Client: The target is neuroglobin, with this sequence: MERDGLSSADQKLIRESWQKVGDSPLEHGVVLFTRLFDLDPDLLPLFKYNCKKFSTPQECLSSPEFLEHIRKVMLVIDAAVTHLENLHCLEDYLANLGRKHQAVGVKVESFQAVGDSLLYMLEKCHGPAFKMNVREAWIKLYSTVVKAMSCGWNVSRKVE

The starting minibinder is: MSPEKEKRLDELRVKKFLILIEKIDIFMEADNGNEEDREKAKKEYEEKFKELEETRREIREVLQ

Computed backbone of the complex, before any changes:
């Protein structure tokens, strides 16, 4: 079985570092998205609820509908952590998630900013305990998730 | 735990994850719809809640 660079040690580091985040997912997700809008402001106009757009990230982060989107993102990360030994079980879901993001205008490059925001949130959560080995393990996991999402990204382009 | 139980647990945990995502989607679509859409969404939400509780029960049974 080919692995995407996640050793058993990597998996342990990811599970241990995720526990604290998983206890308070909304609060940590708010940290993630606050950073994300700072890194990629062009994502803000993509969020609309009841035909209403947000003028500022603060307005968006106060929206109950956006807070539910944060919960979805945190559930996806939690599912990836739960299934570290067999991420293939999530492949269909992740590919579909990629197609949905492409359809609303999210660019593949924006996932760099998402990855950076995830690492920022984990670093804020753990402080000095967030060592390089934990960071590298999360980079490996995130790269695997993005690859799975990218497979779905190209499906609509292949249809003529 | 046996390999059969481990496989079943993985399947149930993925199912639980998908139900949780669907519940959020139903909630978000209800906020964007008219009154008829909101009533339909409430029924769908109740059905997903029942599915979630059954899936949680099945997980507990496997873990016993």
């Amino acid at each position: 079985m080919e692995r995407d660079g996640l050793s058993s040690a990597d998996q342990k580091l990811i599970r241990e570092s995720w526990q604290k985040v998983g206890d308070s997912p909304l609060e940590h997700g708010v940290v993630l998205f606050t950073r994300l809008f700072d890194l990629d402001p062009d994502l803000l106009p993509l969020f609309k609820y009841n035909c209403k757009k947000f003028s500022t990230p603060q307005e968006c982060l106060s929206s109950p509908e956006f807070l539910e989107h944060i919960r979805k993102v945190m559930l996806v990360i939690d599912a990836a952590v739960t299934h570290l030994e067999n991420l293939h079980c999530l492949e269909d879901y992740l590919a579909n998630l990629g197609r949905k993001h492409q359809a609303v205008g999210v660019k593949v490059e924006s996932f760099q900013a998402v990855g950076d925001s995830l690492l920022y949130m984990l670093e804020k959560c753990h402080g000095p305990a967030f060592k390089m080995n934990v960071r590298e393990a999360w980079i490996k996991l995130y790269s695997t998730v993005v690859k799975a999402m990218s497979c779905g990204w190209n499906v609509s382009r292949k249809v003529e | 735990m046996s390999p059969e139980k481990e496989k079943r647990l993985d399947e149930l945990r993925v199912k639980k994850f998908l139900i949780l995502i669907e519940k959020i989607d139903i909630f978000m679509e209800a906020d964007n719809g008219n009154e008829e859409d909101r009533e339909k969404a409430k029924k769908e939400y109740e059905e997903k809640f029942k599915e979630l509780e059954e899936t949680r029960r099945e997980i507990r049974e496997v873990l016993q």

Consultant: The structures and binding outcomes here are all predictions, with no measurements behind them.

Client: Is the V14D variant predicted to be a stronger binder?

Consultant: No, it's predicted to be weaker. V14, in the binder's first helix, rests against target H83 and C89. With aspartate, no reliable binding pose emerges, probably because a charge is costly to bury there.

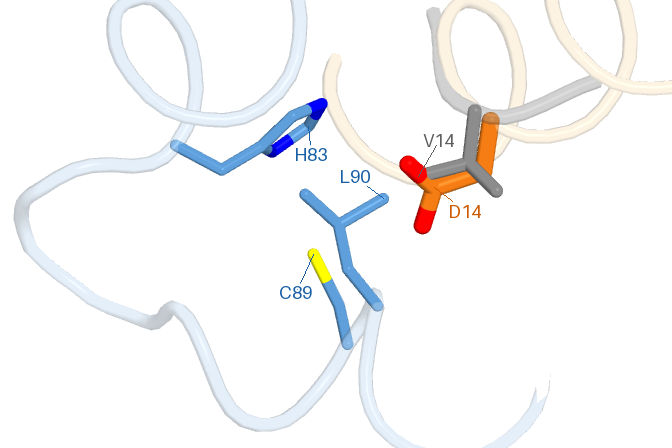
V14D laid onto the parent's pose, with the old side chain gray, the new one orange, and target H83, C89 and L90 blue. Each close-up shows one of several predicted models, with close polar atoms joined by dashes; the description keeps to bonds found in a majority of the models.

Client: Explain how L18S changes predicted binding.

Consultant: It erodes predicted binding. L18, one turn along the helix, lies against target Y93, and the serine variant has no dependable placement. Small, polar serine likely cannot cover the aromatic ring as leucine does.

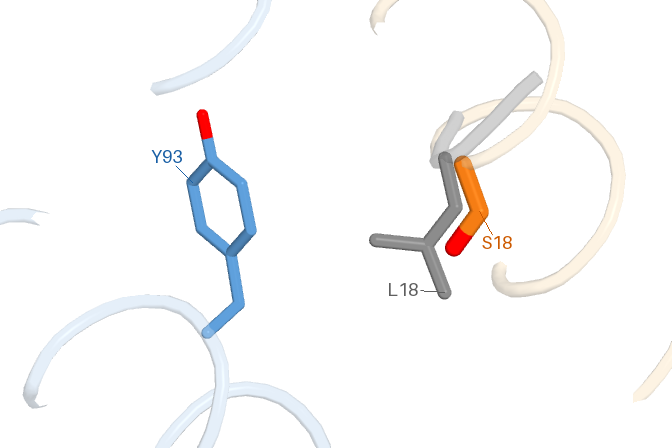
L18S beside target Y93.

Client: Would N32T make the binder better?

Consultant: Probably not; the prediction looks worse. N32, late in the first helix, only grazes target N50, yet threonine leaves the pose uncertain. So faint a contact doesn't explain the loss.

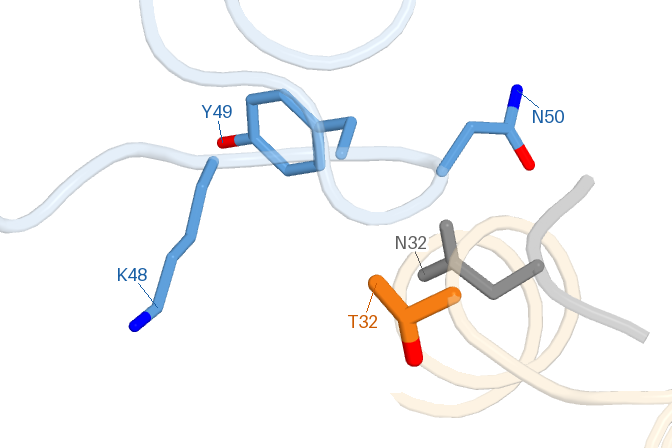
N32T with target K48, Y49 and N50.

Client: Would you expect E6K to loosen the binder's hold?

Consultant: No, I'd expect a much tighter hold. E6, early in the first helix, has no lasting target contact, whereas lysine forms a salt bridge with target E85. Replacing a like charge with an opposite one plausibly explains the gain. E6K is carried forward into the parent sequence, the best design so far.

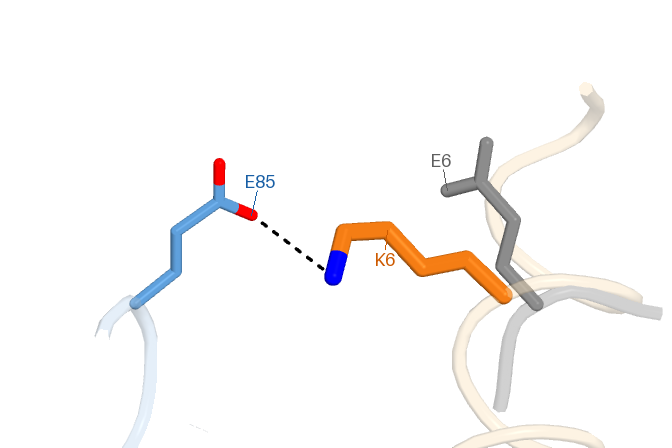
E6K beside target E85.

Client: In your view, is F17W likely to make the binder stick better?

Consultant: No, it makes predicted binding far worse. F17, midway along the first helix, nestles among target L75, V76, A79, L90 and Y93. Tryptophan gives no convincing pose, suggesting that its larger double ring doesn't fit this hydrophobic pocket.

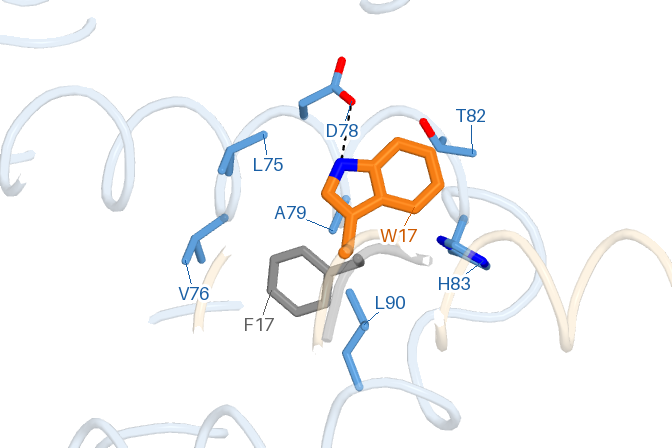
F17W among target L75, V76, D78, A79, T82, H83 and L90.

Client: Is the F27K variant a stronger binder in the predictions?

Consultant: Yes, it's predicted to be stronger. In the parent sequence, F27 of the first helix has no steady partner. Lysine brushes target E68, and binder D31 no longer sits close to the like-charged target E65. A positive charge probably suits this acidic patch better than an oily ring does. F27K joins E6K in the parent sequence.

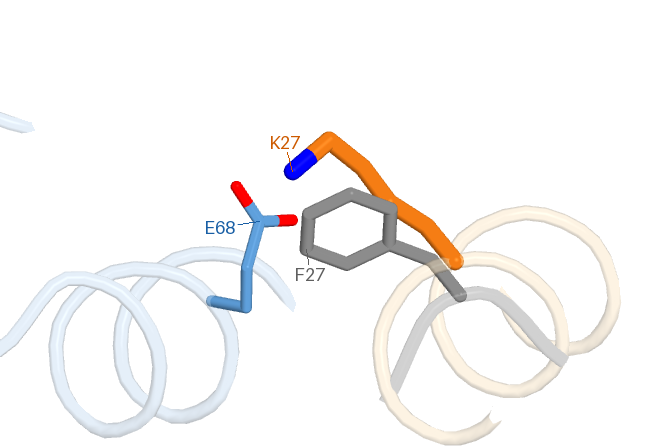
F27K beside target E68.

Client: Briefly, how does F17I change modelled binding?

Consultant: It erodes modelled binding severely. The binder gives up the ring that fills the pocket around target L75, A79 and L90, and its placement becomes unreliable. Since isoleucine and tryptophan are both hydrophobic and both fare badly, the pocket seems to favor phenylalanine's particular size and shape.

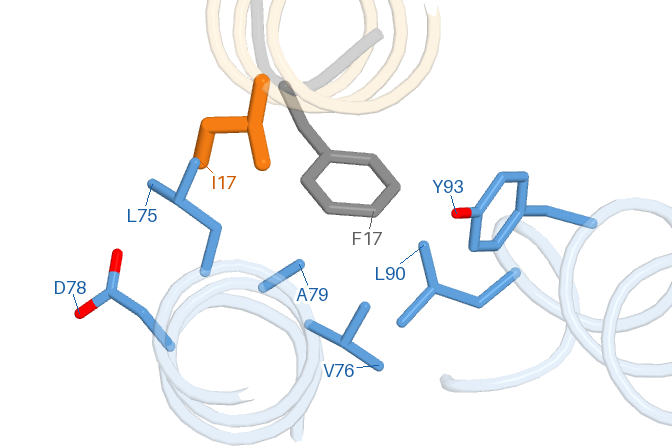
F17I among target L75, V76, D78, A79, L90 and Y93.

Client: Would D37E improve the binder?

Consultant: Probably not; the prediction looks unchanged. Position 37 is in the binder's second helix, where neither acid steadily contacts the target, so the extra length likely matters little. The parent sequence keeps D37.

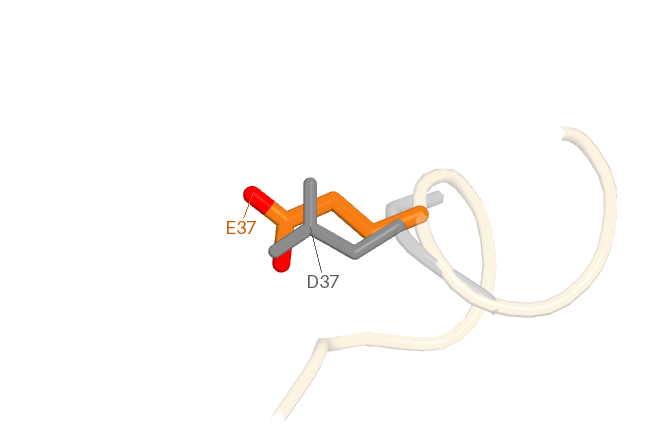
D37E, with no target residue near enough to draw.

Client: Would you expect D10S to loosen the hold?

Consultant: Yes, the predicted hold loosens greatly. D10, in the first helix, sits against target C89. Serine trades that for a backbone hydrogen bond with target H83, and the salt bridge from binder K6 to target E85 disappears. The new bond apparently cannot repay those losses.

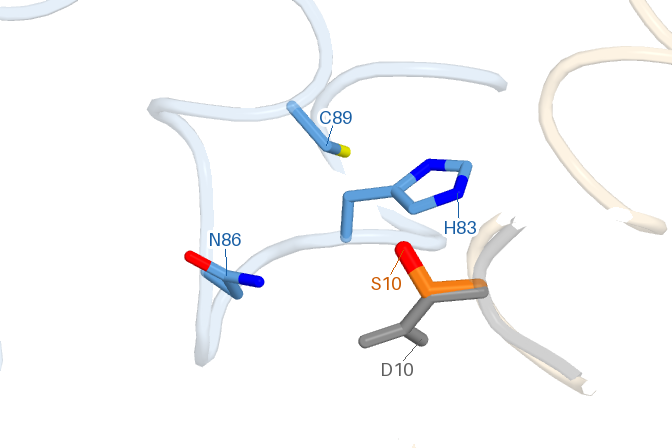
D10S with target H83, N86 and C89.

Client: Do the predictions have I21K making the binder stick better?

Consultant: No, computed binding is far worse. I21, in the first helix, presses against target K72 and L75, and the lysine variant finds no trustworthy pose. It would put a positive charge beside the target's own lysine, probably adding repulsion while spoiling nonpolar packing.

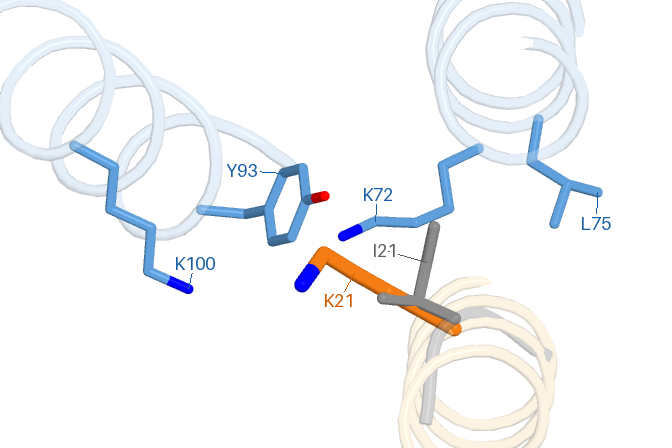
I21K laid onto the parent's pose, with target K72, L75, Y93 and K100.

Client: Is the L20K variant expected to bind more strongly?

Consultant: No, it's predicted to bind about as well. Leucine and lysine both lean on target L75 from this first-helix position. Lysine's hydrocarbon stem can presumably stand in for leucine while its charged tip stays in water. The parent sequence keeps L20.

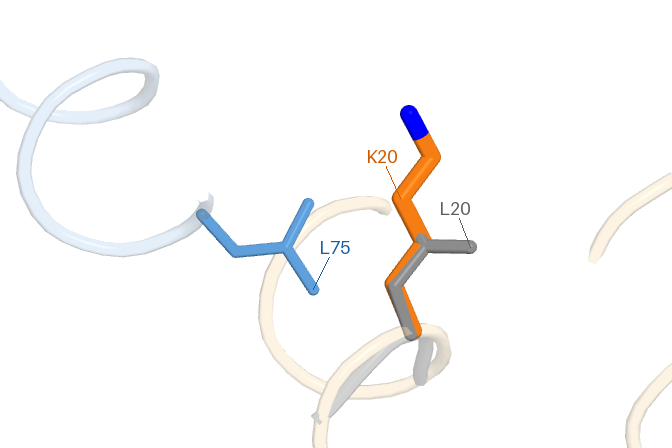
L20K beside target L75.

Client: What does K6E do to predicted binding?

Consultant: It erodes predicted binding sharply. Restoring the binder's original glutamate removes the salt bridge with target E85 and leaves no steady contact in its place. That supports the charge pair as the source of the earlier gain, and K6 stays.

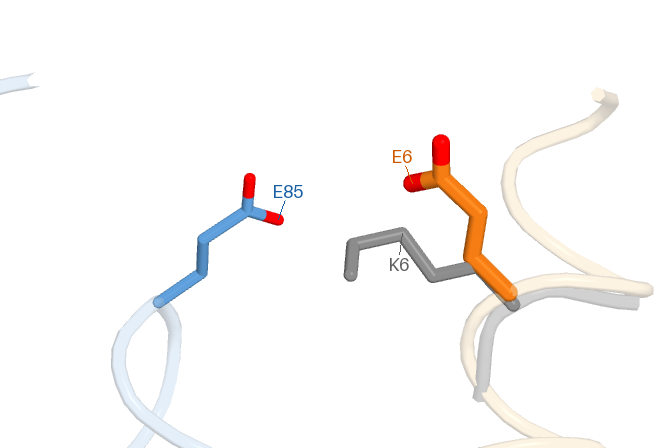
K6E beside target E85.

Client: Would I24L make a better binder?

Consultant: Probably not; the prediction looks far worse. I24, in the first helix, fits against target E68, R71 and K72. Leucine keeps the latter two but loses E68, and binder M28 loses its contact with E68 too. These side chains are isomers, so the position of the branch seems to matter, even for a neighbor's packing.

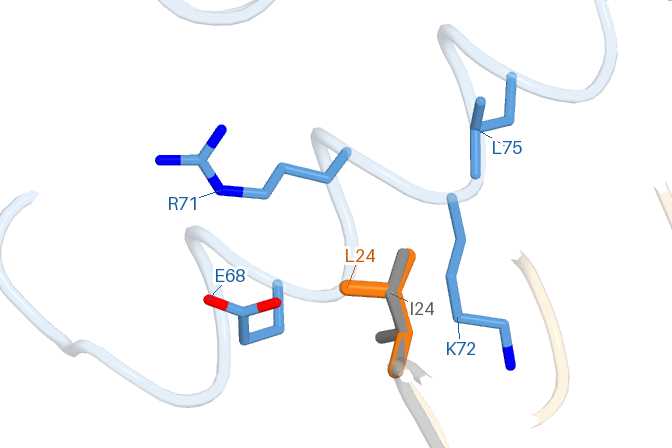
I24L with target E68, R71, K72 and L75.

Client: Do you expect D31M to loosen the binder's grip?

Consultant: No, it tightens the predicted grip. D31, late in the first helix, only skims target N50. Methionine makes a backbone hydrogen bond with N50 and lies along target E65 and E68, while binder M28 gains contact with target Y49. A long, neutral side chain can probably settle against acids that would repel aspartate. D31M enters the parent sequence.

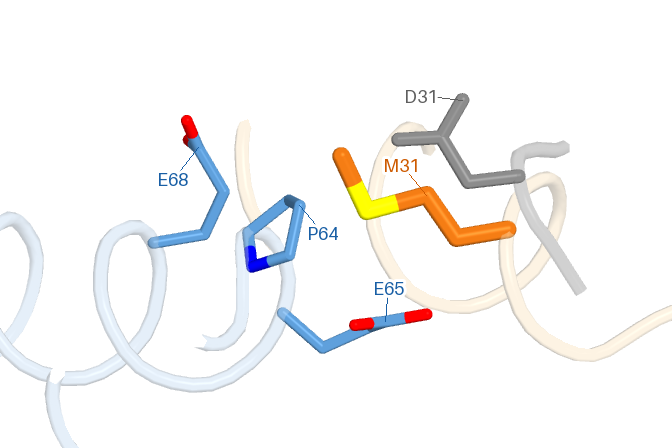
D31M with target P64, E65 and E68.

Client: What is your view of D10Y: is it predicted to help the binder stick?

Consultant: No, it makes predicted binding much worse. Tyrosine exchanges the contact with target C89 for a hydrogen bond to target E85, and binder M28 comes away from target Y49. The bulky ring may shift how the helix sits. Small serine also fares badly here, so aspartate's own shape or charge may be what counts.

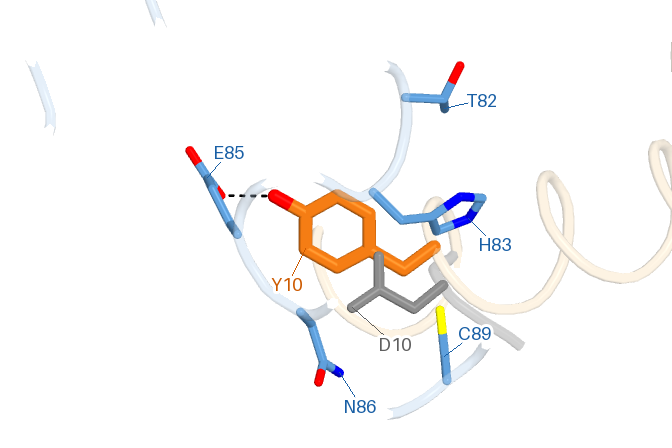
D10Y with target T82, H83, E85, N86 and C89.

Client: Is the F49E variant modelled as a stronger binder?

Consultant: No, it's modelled as binding about as well. Neither residue makes a lasting target contact from this spot in the binder's second helix, which likely explains why so drastic a substitution matters so little. The parent sequence keeps F49.

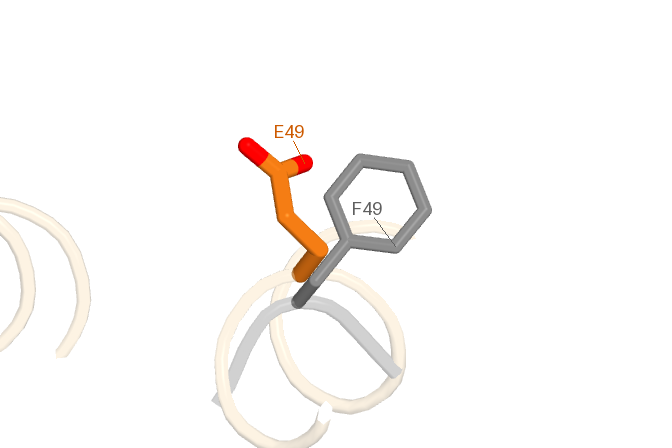
F49E, with no target residue near enough to draw.

Client: Which design comes out best overall?

Consultant: The one combining E6K, F27K and D31M. It is predicted to bind far better than the start, with a confidently modelled interface. Its sequence is: MSPEKKKRLDELRVKKFLILIEKIDIKMEAMNGNEEDREKAKKEYEEKFKELEETRREIREVLQ

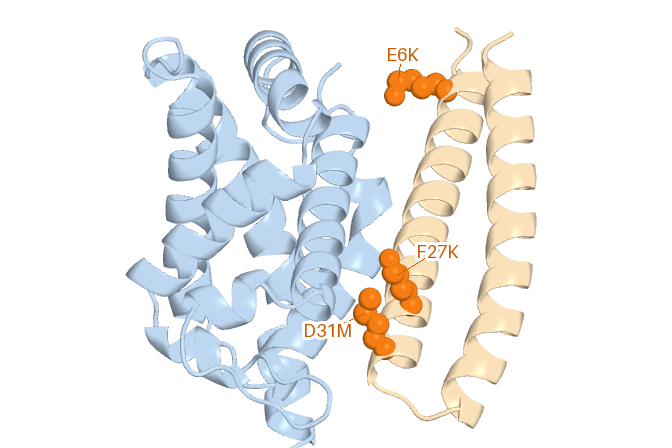
The whole final complex, with neuroglobin pale blue, the binder pale orange, and the side chains from E6K, F27K and D31M as orange spheres.

Client: What does this target want from a binder?

Consultant: The predictions favor one helix with a closely fitted nonpolar center. Binder F17 fills the pocket of target L75, V76, A79, L90 and Y93, flanked by binder V14, L18 and I21, with isoleucine preferred over leucine at 24.

Around that center, they favor complementary charges. In the final model, binder K6 pairs with target E85, binder K27 with target E68, and binder D25 with target K72, though no variant tests D25. Aspartate is preferred at binder position 10 and methionine at 31, while binder M28 and N32 meet the target loop carrying Y49 and N50.

They disfavor aspartate at binder position 14, lysine at 21, serine at 18, threonine at 32, a reshaped side chain at 17, and acids near target E85 or E65. A new hydrogen bond appears to be a poor trade when it costs contacts elsewhere. Binder positions 20, 37 and 49 tolerate the substitutions tried, with no predicted gain.